# Minibinder substitutions against a Hyphomicrobium cyclic nucleotide-binding domain-containing protein

Target sequence: MAIDALVKPFLLLPLFQGLKPLQLTEIVRRADRIIYRPGDVIIEEDQPGEAAIIIVSGEAVRLQNDEPGNAAQPIAEGSMIGELAMLVETVHASTIVARTTVKALRLTRSEMHEAMADDPRLADHLTQKITARLHRLAQELRSVDQALADIAGIEAIVQAQVPPAFTASPLH

Starting binder: MFRRALIQFKLKYFAFKGSKSSKFRIKALIYLVKALDVLEREKKKRKKKLKKKKKKIKKKKKKKR

This is the structural model for those sequences.
């Protein structure tokens, strides 16, 4: 079916997982079709975002500012770029460039807000998904903080062992 | 702090499920997404700091040999 083919890129998106078919069809109806040519910038770091971009076909790359050399990260078909920008005002965290011809769907923040106004169950669904991500993020932050605390203890032991002779003794 | 705030938001939001106003639902979601955006950036910062410290410790171990 033509509608099933248009819905297919949305089925794999975590934020839209579990939506009813009519809800997905409405989101697809609100999306714009857009084509990027090789070398086109899809999003630019530190520029304001107004939309999410869903790659239907083609390949893109995320440029890596912090690591010289090749470190470009591939972005595959079915990926969603800028998913928070379709919900809130924010800036892009990285630059993404089309490597091949890219066919994409663009879902603007204004269209998403209208869809939620028309269907409050969509807002409830997205709230559940974002809340679950916040829960996982809180767990990840605790793990990172614990690892930082463990390293701080190791650094203190190493520092106390290094001359000059006036360094304080290691603490237990 | 963050964990308690998230639990309180979750309890308040679901207590108002079926709210009379779509604006309330959308405003609550915006607040939650803004919090997510801030915390994702904080996680990235802390992971970068952790990676740097791990490299430093590995370098010191190699020098001692």
């Amino acid at each position: 079916m033509a509608i099933d083919a248009l819905v297919k890129p949305f089925l794999l998106l975590p934020l839209f997982q579990g939506l009813k078919p009519l809800q997905l069809t409405e989101i697809v109806r609100r999306a714009d079709r857009i084509i990027y040519r090789p070398g086109d910038v899809i999003i630019e770091e530190d520029q304001p975002g107004e939309a999410a971009i869903i790659i239907v076909s083609g390949e893109a790359v995320r440029l890596q500012n912090d690591e010289p050399g090749n470190a470009a990260q591939p972005i595959a078909e079915g990926s969603m770029i800028g998913e928070l920008a379709m919900l809130v005002e924010t800036v892009h965290a990285s630059t993404i460039v089309a490597r091949t011809t890219v066919k994409a769907l663009r879902l603007t923040r204004s269209e998403m807000h209208e869809a939620m106004a028309d269907d409050p169950r969509l807002a409830d669904h997205l709230t559940q998904k974002i809340t679950a991500r916040l829960h996982r993020l809180a767990q990840e932050l605790r793990s990172v903080d614990q690892a930082l605390a463990d390293i701080a203890g190791i650094e203190a032991i190493v520092q106390a062992q290094v001359p000059p002779a006036f360094t304080a003794s290691p603490l237990h | 702090m963050f964990r308690r705030a998230l639990i309180q938001f979750k309890l308040k939001y679901f207590a108002f499920k079926g709210s009379k106003s779509s604006k309330f639902r959308i405003k609550a979601l915006i607040y939650l997404v803004k919090a997510l955006d801030v915390l994702e950036r904080e996680k990235k910062k802390r992971k970068k700091k952790l990676k740097k410290k791990k490299k430093k410790i590995k370098k010191k171990k190699k020098k001692k040999r």

The site is mostly helical. The binder's second helix runs from a hydrophobic patch around target Leu84, Met116 and Ile130 along a stretch bearing Leu137, Leu141 and Leu148. Residues numbered above 65 belong to the target, and the rest to the binder unless stated.

All structures and binding changes are computed, with no measurement to confirm them. Each design is compared with the parent, the best design so far.

## Glutamate 40 to aspartate, glutamate 42 to aspartate, lysine 60 to glutamine

Glu40 forms a salt bridge with target Arg133, Glu42 grazes Leu141, and Lys60 meets Val158. Predicted binding is essentially unchanged, and the parent stays. The shorter Asp40 loses the bridge, which appears dispensable here.

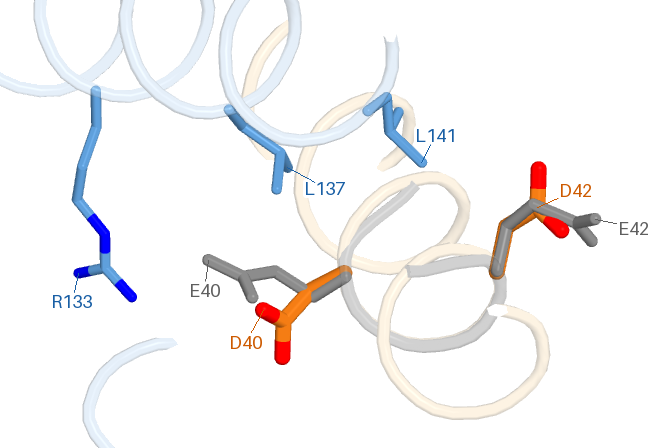
Glutamates 40 and 42 to aspartate (old side chains gray, new orange), with target Arg133, Leu137 and Leu141 (blue). Throughout, dashed lines are the polar contacts of just the one model drawn; the discussion ignores those that don't recur across predictions.

## Leucine 36 to threonine, aspartate 37 to tyrosine, lysine 43 to leucine

Leu36 touches target Ile130, Arg133 and Leu134. Asp37 meets Leu84 and hydrogen-bonds to Thr90, while Lys43 lies along Leu137 and Leu141 and pairs with Glu140.

This design is a better predicted binder and becomes the parent. Tyr37 covers Leu84 and Thr90 and hydrogen-bonds to the Val91 backbone. Leu43 meets Glu140, Leu141 and Val144, and Thr36 keeps only Arg133. Replacing charges beside hydrophobic surface may help, though no substitution is isolated.

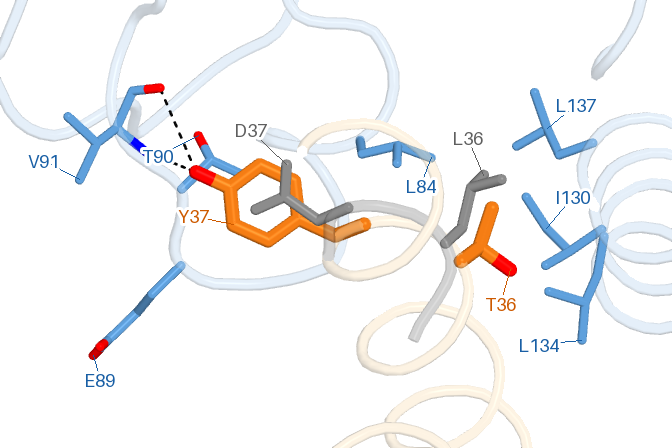
Leucine 36 to threonine and aspartate 37 to tyrosine, with target Leu84, Thr90, Val91 and Ile130.

## Leucine 29 to glutamate, lysine 34 to tyrosine, lysine 44 to asparagine

Leu29 nestles among target Met116, Ala123, Leu126, Thr127 and Ile130. Lys34 rests on Val88, and Lys44 brushes Ala93. The design comes out far behind in the prediction. Glu29 hydrogen-bonds to Thr127 but leaves the hydrophobic residues and nears the like-charged Asp124, both probably costly.

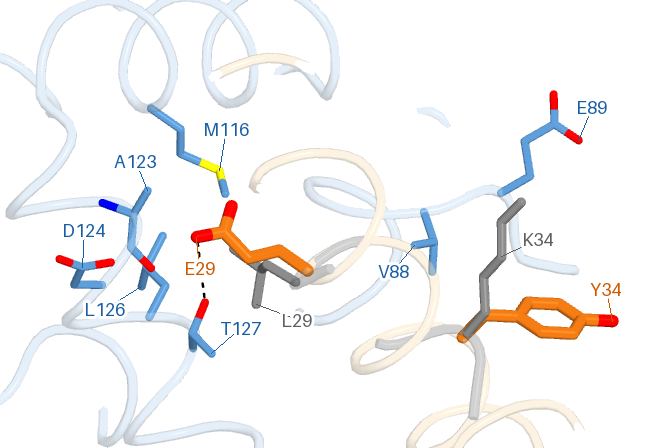
Leucine 29 to glutamate and lysine 34 to tyrosine, with target Val88, Met116, Asp124 and Thr127.

## Tyrosine 13 to phenylalanine, arginine 25 to asparagine, leucine 29 to lysine

Tyr13 skims target Thr127 and Thr131, Arg25 pairs with Asp124, and Leu29 fills the Met116 patch. Predicted binding is greatly reduced. Phe13 and Asn25 make no lasting contact. Lys29 takes over the Asp124 salt bridge, which seemingly cannot replace packing against Met116, Leu126 and Ile130.

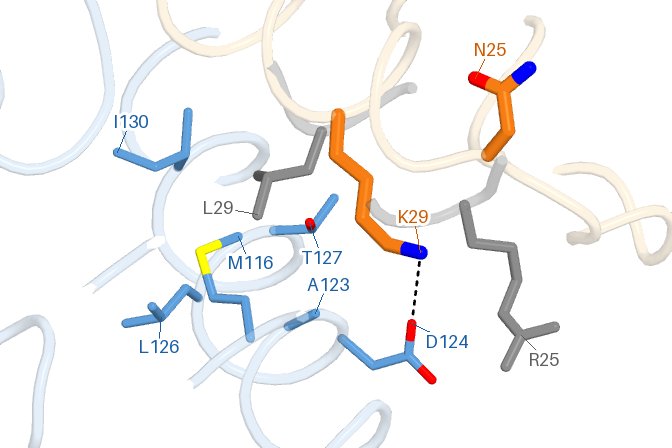
Leucine 29 to lysine and arginine 25 to asparagine, with target Met116, Asp124 and Leu126.

## Lysine 34 to arginine, leucine 39 to glutamine, lysine 54 to tryptophan

Lys34 meets target Val88, and Lys54 grazes Ile151. Leu39 spans Leu134, Leu137, Ala138 and Leu141. The result is a poorer predicted binder. Arg34 and Trp54 keep their partners, but Gln39 retains only Leu134, suggesting that an amide suits this nonpolar surface poorly.

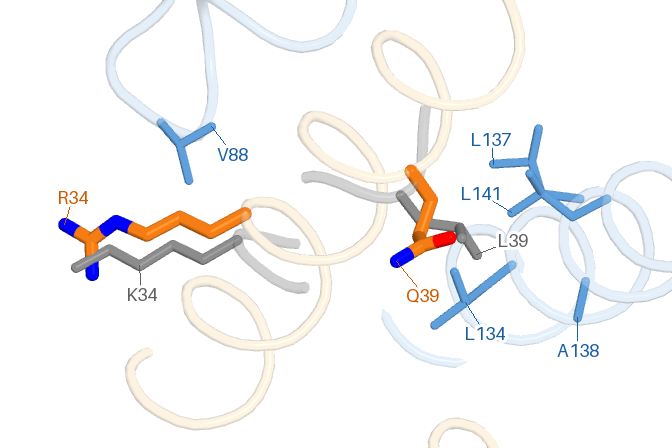
Leucine 39 to glutamine and lysine 34 to arginine, with target Val88, Leu134 and Leu141.

## Leucine 39 to phenylalanine, leucine 43 to phenylalanine, leucine 50 to glycine

These leucines line the target helix, with Leu39 and Leu43 sharing Leu141, and Leu50 meeting Ala147 and Leu148. The substitutions are expected to hurt badly. Both rings lose Leu141, perhaps through poor fit. Gly50 loses its contacts and may also loosen the binder's helix.

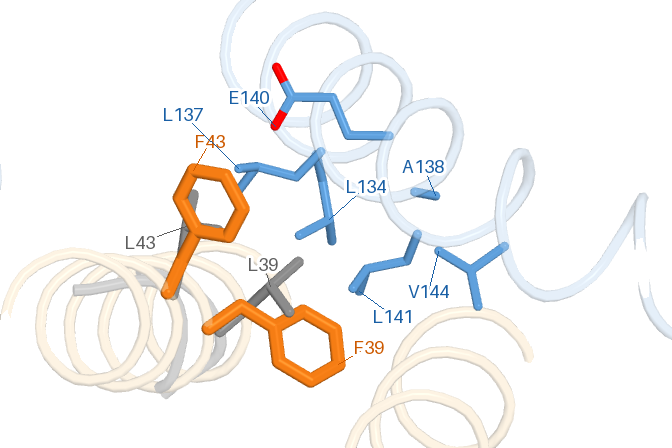
Leucines 39 and 43 to phenylalanine, with target Leu137, Glu140 and Leu141.

## Arginine 3 to glutamate, leucine 32 to lysine, valine 33 to phenylalanine

Arg3 brushes target Asp145. Leu32 touches Thr127, Ile130 and Thr131, while Val33 sits among Leu84, Leu87, Val88 and Ile130. This design is expected to be a weaker binder. Lys32 hydrogen-bonds to Thr131 and Phe33 also reaches target Leu15, but the added charge or bulk may disturb a snug fit.

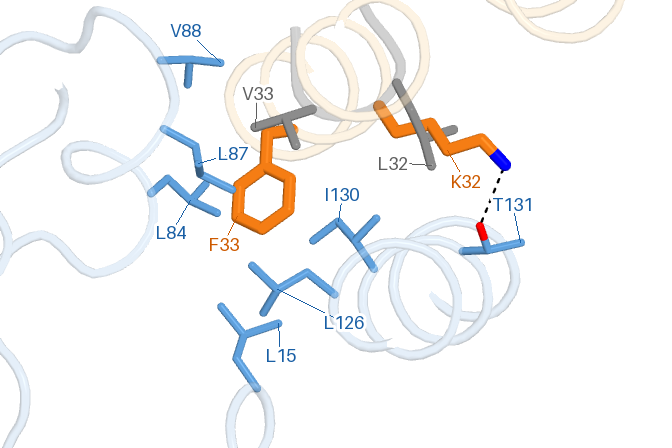
Valine 33 to phenylalanine and leucine 32 to lysine, with target Leu15, Leu84, Ile130 and Thr131.

## Phenylalanine 2 to tyrosine, lysine 49 to tryptophan, leucine 50 to isoleucine

Phe2 contacts target Leu141, Lys49 meets Leu148, and Leu50 touches Ala147 and Leu148. The prediction is about level, so the parent stays. Tyr2 and Trp49 keep their partners, and Ile50 meets Val144, Leu148 and Ile151, plausibly an equivalent hydrophobic fit.

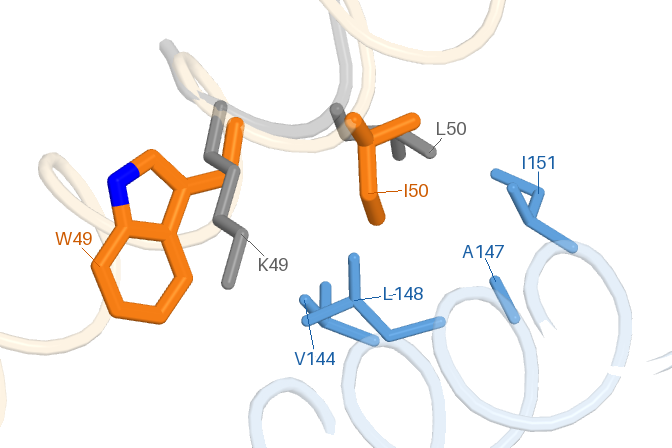
Leucine 50 to isoleucine and lysine 49 to tryptophan, with target Val144, Leu148 and Ile151.

## Tyrosine 13 to tryptophan, leucine 29 to alanine, lysine 53 to arginine

Tyr13 skims target Thr127, Leu29 occupies the Met116 patch, and Lys53 lies against Leu148 and Ile151. Predicted binding falls sharply. Trp13 loses touch and Arg53 keeps only Ile151. Ala29 scarcely reaches the patch, suggesting that size matters here as well as hydrophobicity.

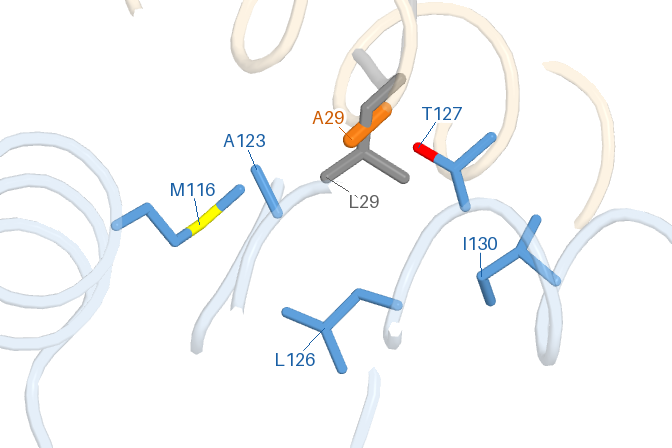
Leucine 29 to alanine, with target Met116, Ala123 and Thr127.

## Alanine 15 to arginine, lysine 23 to tyrosine, leucine 32 to isoleucine

Ala15 and Lys23 have no lasting target contact, while Leu32 meets Thr127, Ile130 and Thr131. The design comes out ahead in the prediction and becomes the parent.

Ile32 now rests on Ile130 and Leu134, and Tyr13 settles against Thr127. A more hydrophobic seat for residue 32 may explain the gain, though Arg15 and Tyr23, still off the interface, could act indirectly.

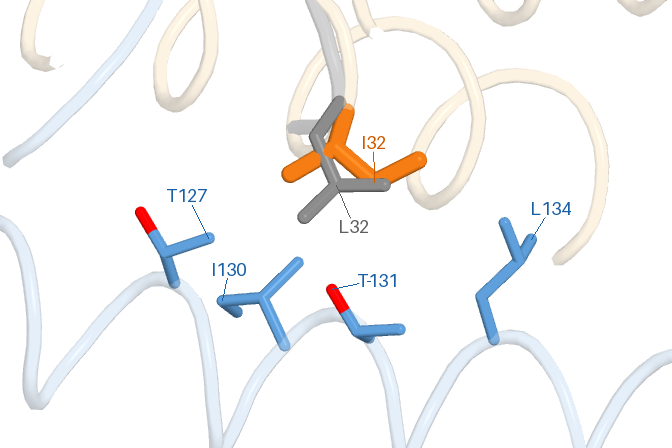
Leucine 32 to isoleucine, with target Thr127, Ile130, Thr131 and Leu134.

## Lysine 20 to tyrosine, leucine 29 to glutamine, leucine 39 to phenylalanine

Lys20 sits in a loop, off the interface. Leu29 touches target Met116, Ala123, Leu126 and Thr127, and Leu39 spans Leu134 to Leu141. This is a much poorer predicted binder. Phe39 keeps leucine's partners. Gln29 hydrogen-bonds to Thr127 and the Ala123 backbone but loses Leu126, probably an unfavorable trade.

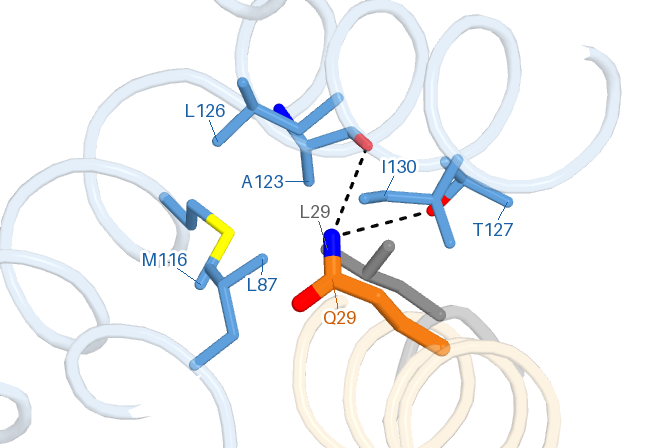
Leucine 29 to glutamine, with target Met116, Ala123, Leu126 and Thr127.

## Phenylalanine 16 to glutamine, leucine 29 to glutamine, isoleucine 57 to asparagine

Phe16 has no lasting contact, Leu29 sits against target Met116 and Leu126, and Ile57 meets Ile151. The design trails far behind in the prediction. Gln29 hydrogen-bonds to Asp124 but gives up Met116 and Leu126, and Asn57 loses Ile151. Lost hydrophobic packing is the likely cause.

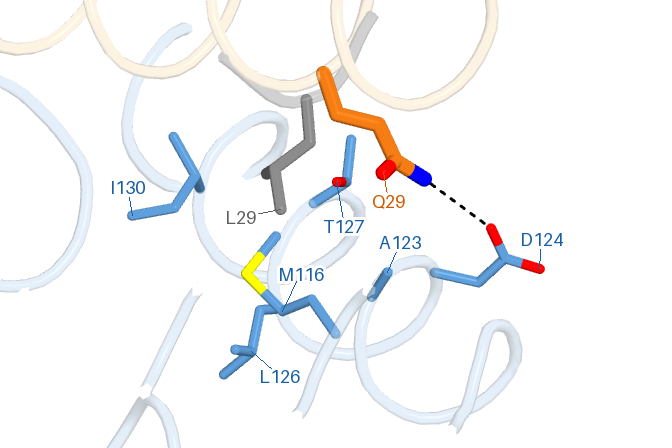
Leucine 29 to glutamine, with target Met116, Asp124 and Leu126.

## Phenylalanine 16 to glutamine, lysine 20 to tyrosine, leucine 29 to glutamine

Of these residues, only Leu29 steadily touches the target, at the Met116 patch. A much weaker binder is expected. Gln29 again favors Asp124, and a new salt bridge from Lys12 to Glu114 does not compensate. With Ile57 intact, suspicion falls more firmly on position 29.

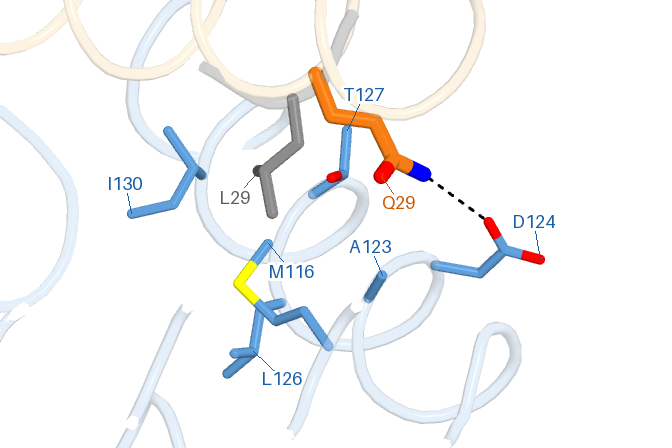
Leucine 29 to glutamine, beside target Ala123, Asp124 and Thr127.

## Serine 22 to valine, leucine 29 to lysine, lysine 54 to glycine

Ser22 touches target Pro120, Leu29 covers Met116 and Leu126, and Lys54 grazes Ile151. Predicted binding is greatly reduced. Val22 loses Pro120. Lys29 leaves Met116 and Leu126 to pair with Asp124 while Arg25 loses that bridge, so the new charge probably gains little.

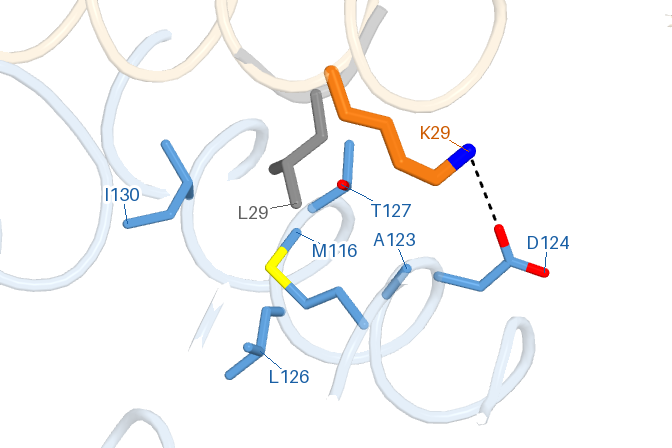
Leucine 29 to lysine, with target Met116, Asp124 and Leu126.

## Serine 19 to asparagine, leucine 39 to phenylalanine, arginine 46 to tyrosine

Ser19 lies off the interface, Leu39 spans target Leu134 to Leu141, and Arg46 meets Leu141 and pairs with Asp145. These substitutions are expected to hurt severely. Tyr46 reaches Leu148 but forfeits the salt bridge, a possible cause. Phe39 keeps its partners, so contacts reveal no cost from the ring.

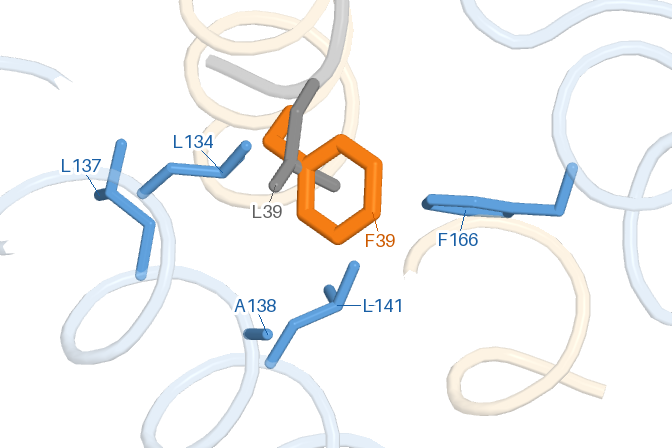
Leucine 39 to phenylalanine, with target Leu134, Leu137, Ala138 and Leu141.

## Serine 22 to leucine, leucine 39 to valine, arginine 41 to lysine

Ser22 meets target Pro120, Leu39 spans Leu134 to Leu141, and Arg41 has no lasting contact. Predicted binding is about the same, and the parent stays. Val39 keeps only Leu134 and Leu137, while Leu22 adds Ala117. Either the smaller aliphatic residue suffices or the changes offset each other.

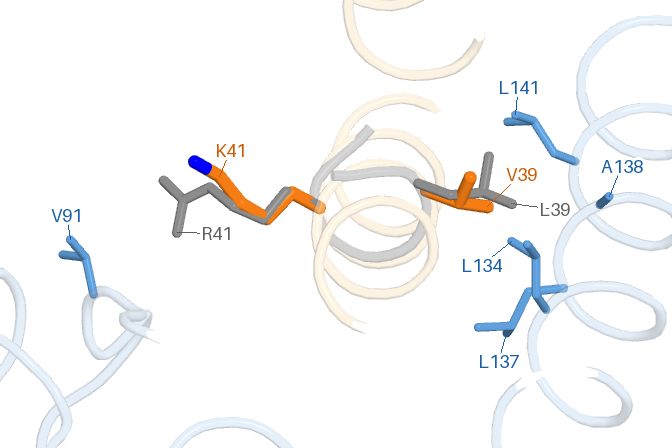
Leucine 39 to valine and arginine 41 to lysine, with target Val91, Leu134 and Leu137.

## Arginine 25 to lysine, leucine 29 to glutamine, arginine 46 to glutamine

Arg25 and Arg46 pair with target Asp124 and Asp145 respectively, and Leu29 fills the Met116 patch. The design comes out far behind in the prediction. Both salt bridges disappear, although Gln46 hydrogen-bonds to Asp145, and Gln29 loses Leu126. Each loss may contribute.

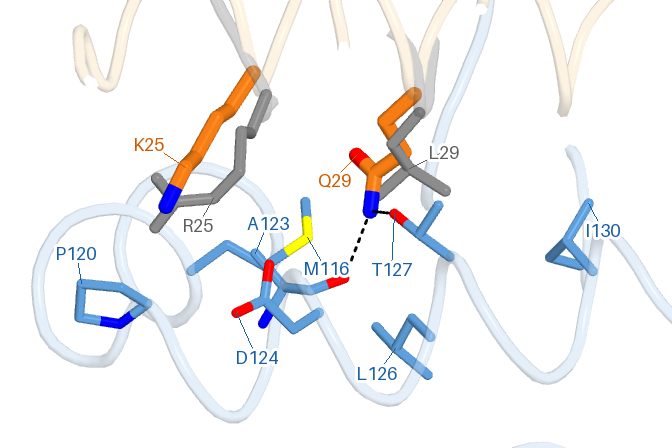
Leucine 29 to glutamine and arginine 25 to lysine, with target Met116, Asp124 and Leu126.

## The resulting design

The best design carries Arg15, Tyr23, Ile32, Thr36, Tyr37 and Leu43. It is a far better predicted binder than the start, with a confidently modelled interface.

Final binder: MFRRALIQFKLKYFRFKGSKSSYFRIKALIYIVKATYVLERELKKRKKKLKKKKKKIKKKKKKKR

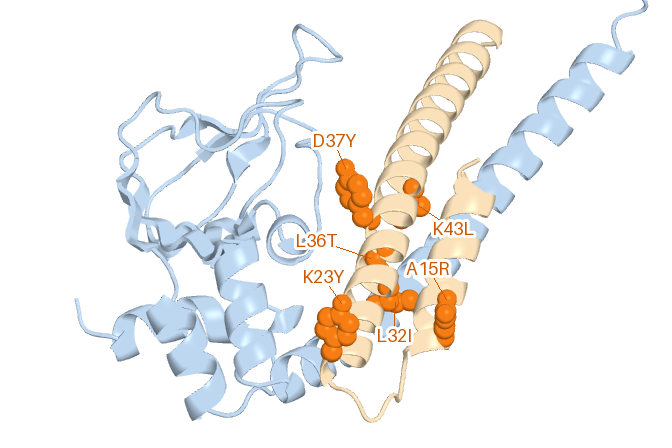
The final complex, with the target pale blue, the binder pale orange and the substituted side chains as orange spheres.

## What this target wants

The predictions favor a long helix with an aliphatic binding face. The clearest case is Leu29, against target Met116 and Leu126: every design with a charged, polar or tiny residue there fares far worse, although other substitutions always accompany it.

Further along, they favor Ile32 and Val33 around Ile130, Tyr37 over Leu84 and Thr90, leucine or valine at 39, Leu43 beside Leu141, and leucine or isoleucine at 50. Arg25 and Arg46, paired with Asp124 and Asp145, appear worth keeping.

On the same grouped evidence, the predictions argue against aromatic rings at 33, 39 and 43, glycine at 50, and trading hydrophobic packing for a hydrogen bond or salt bridge at 29.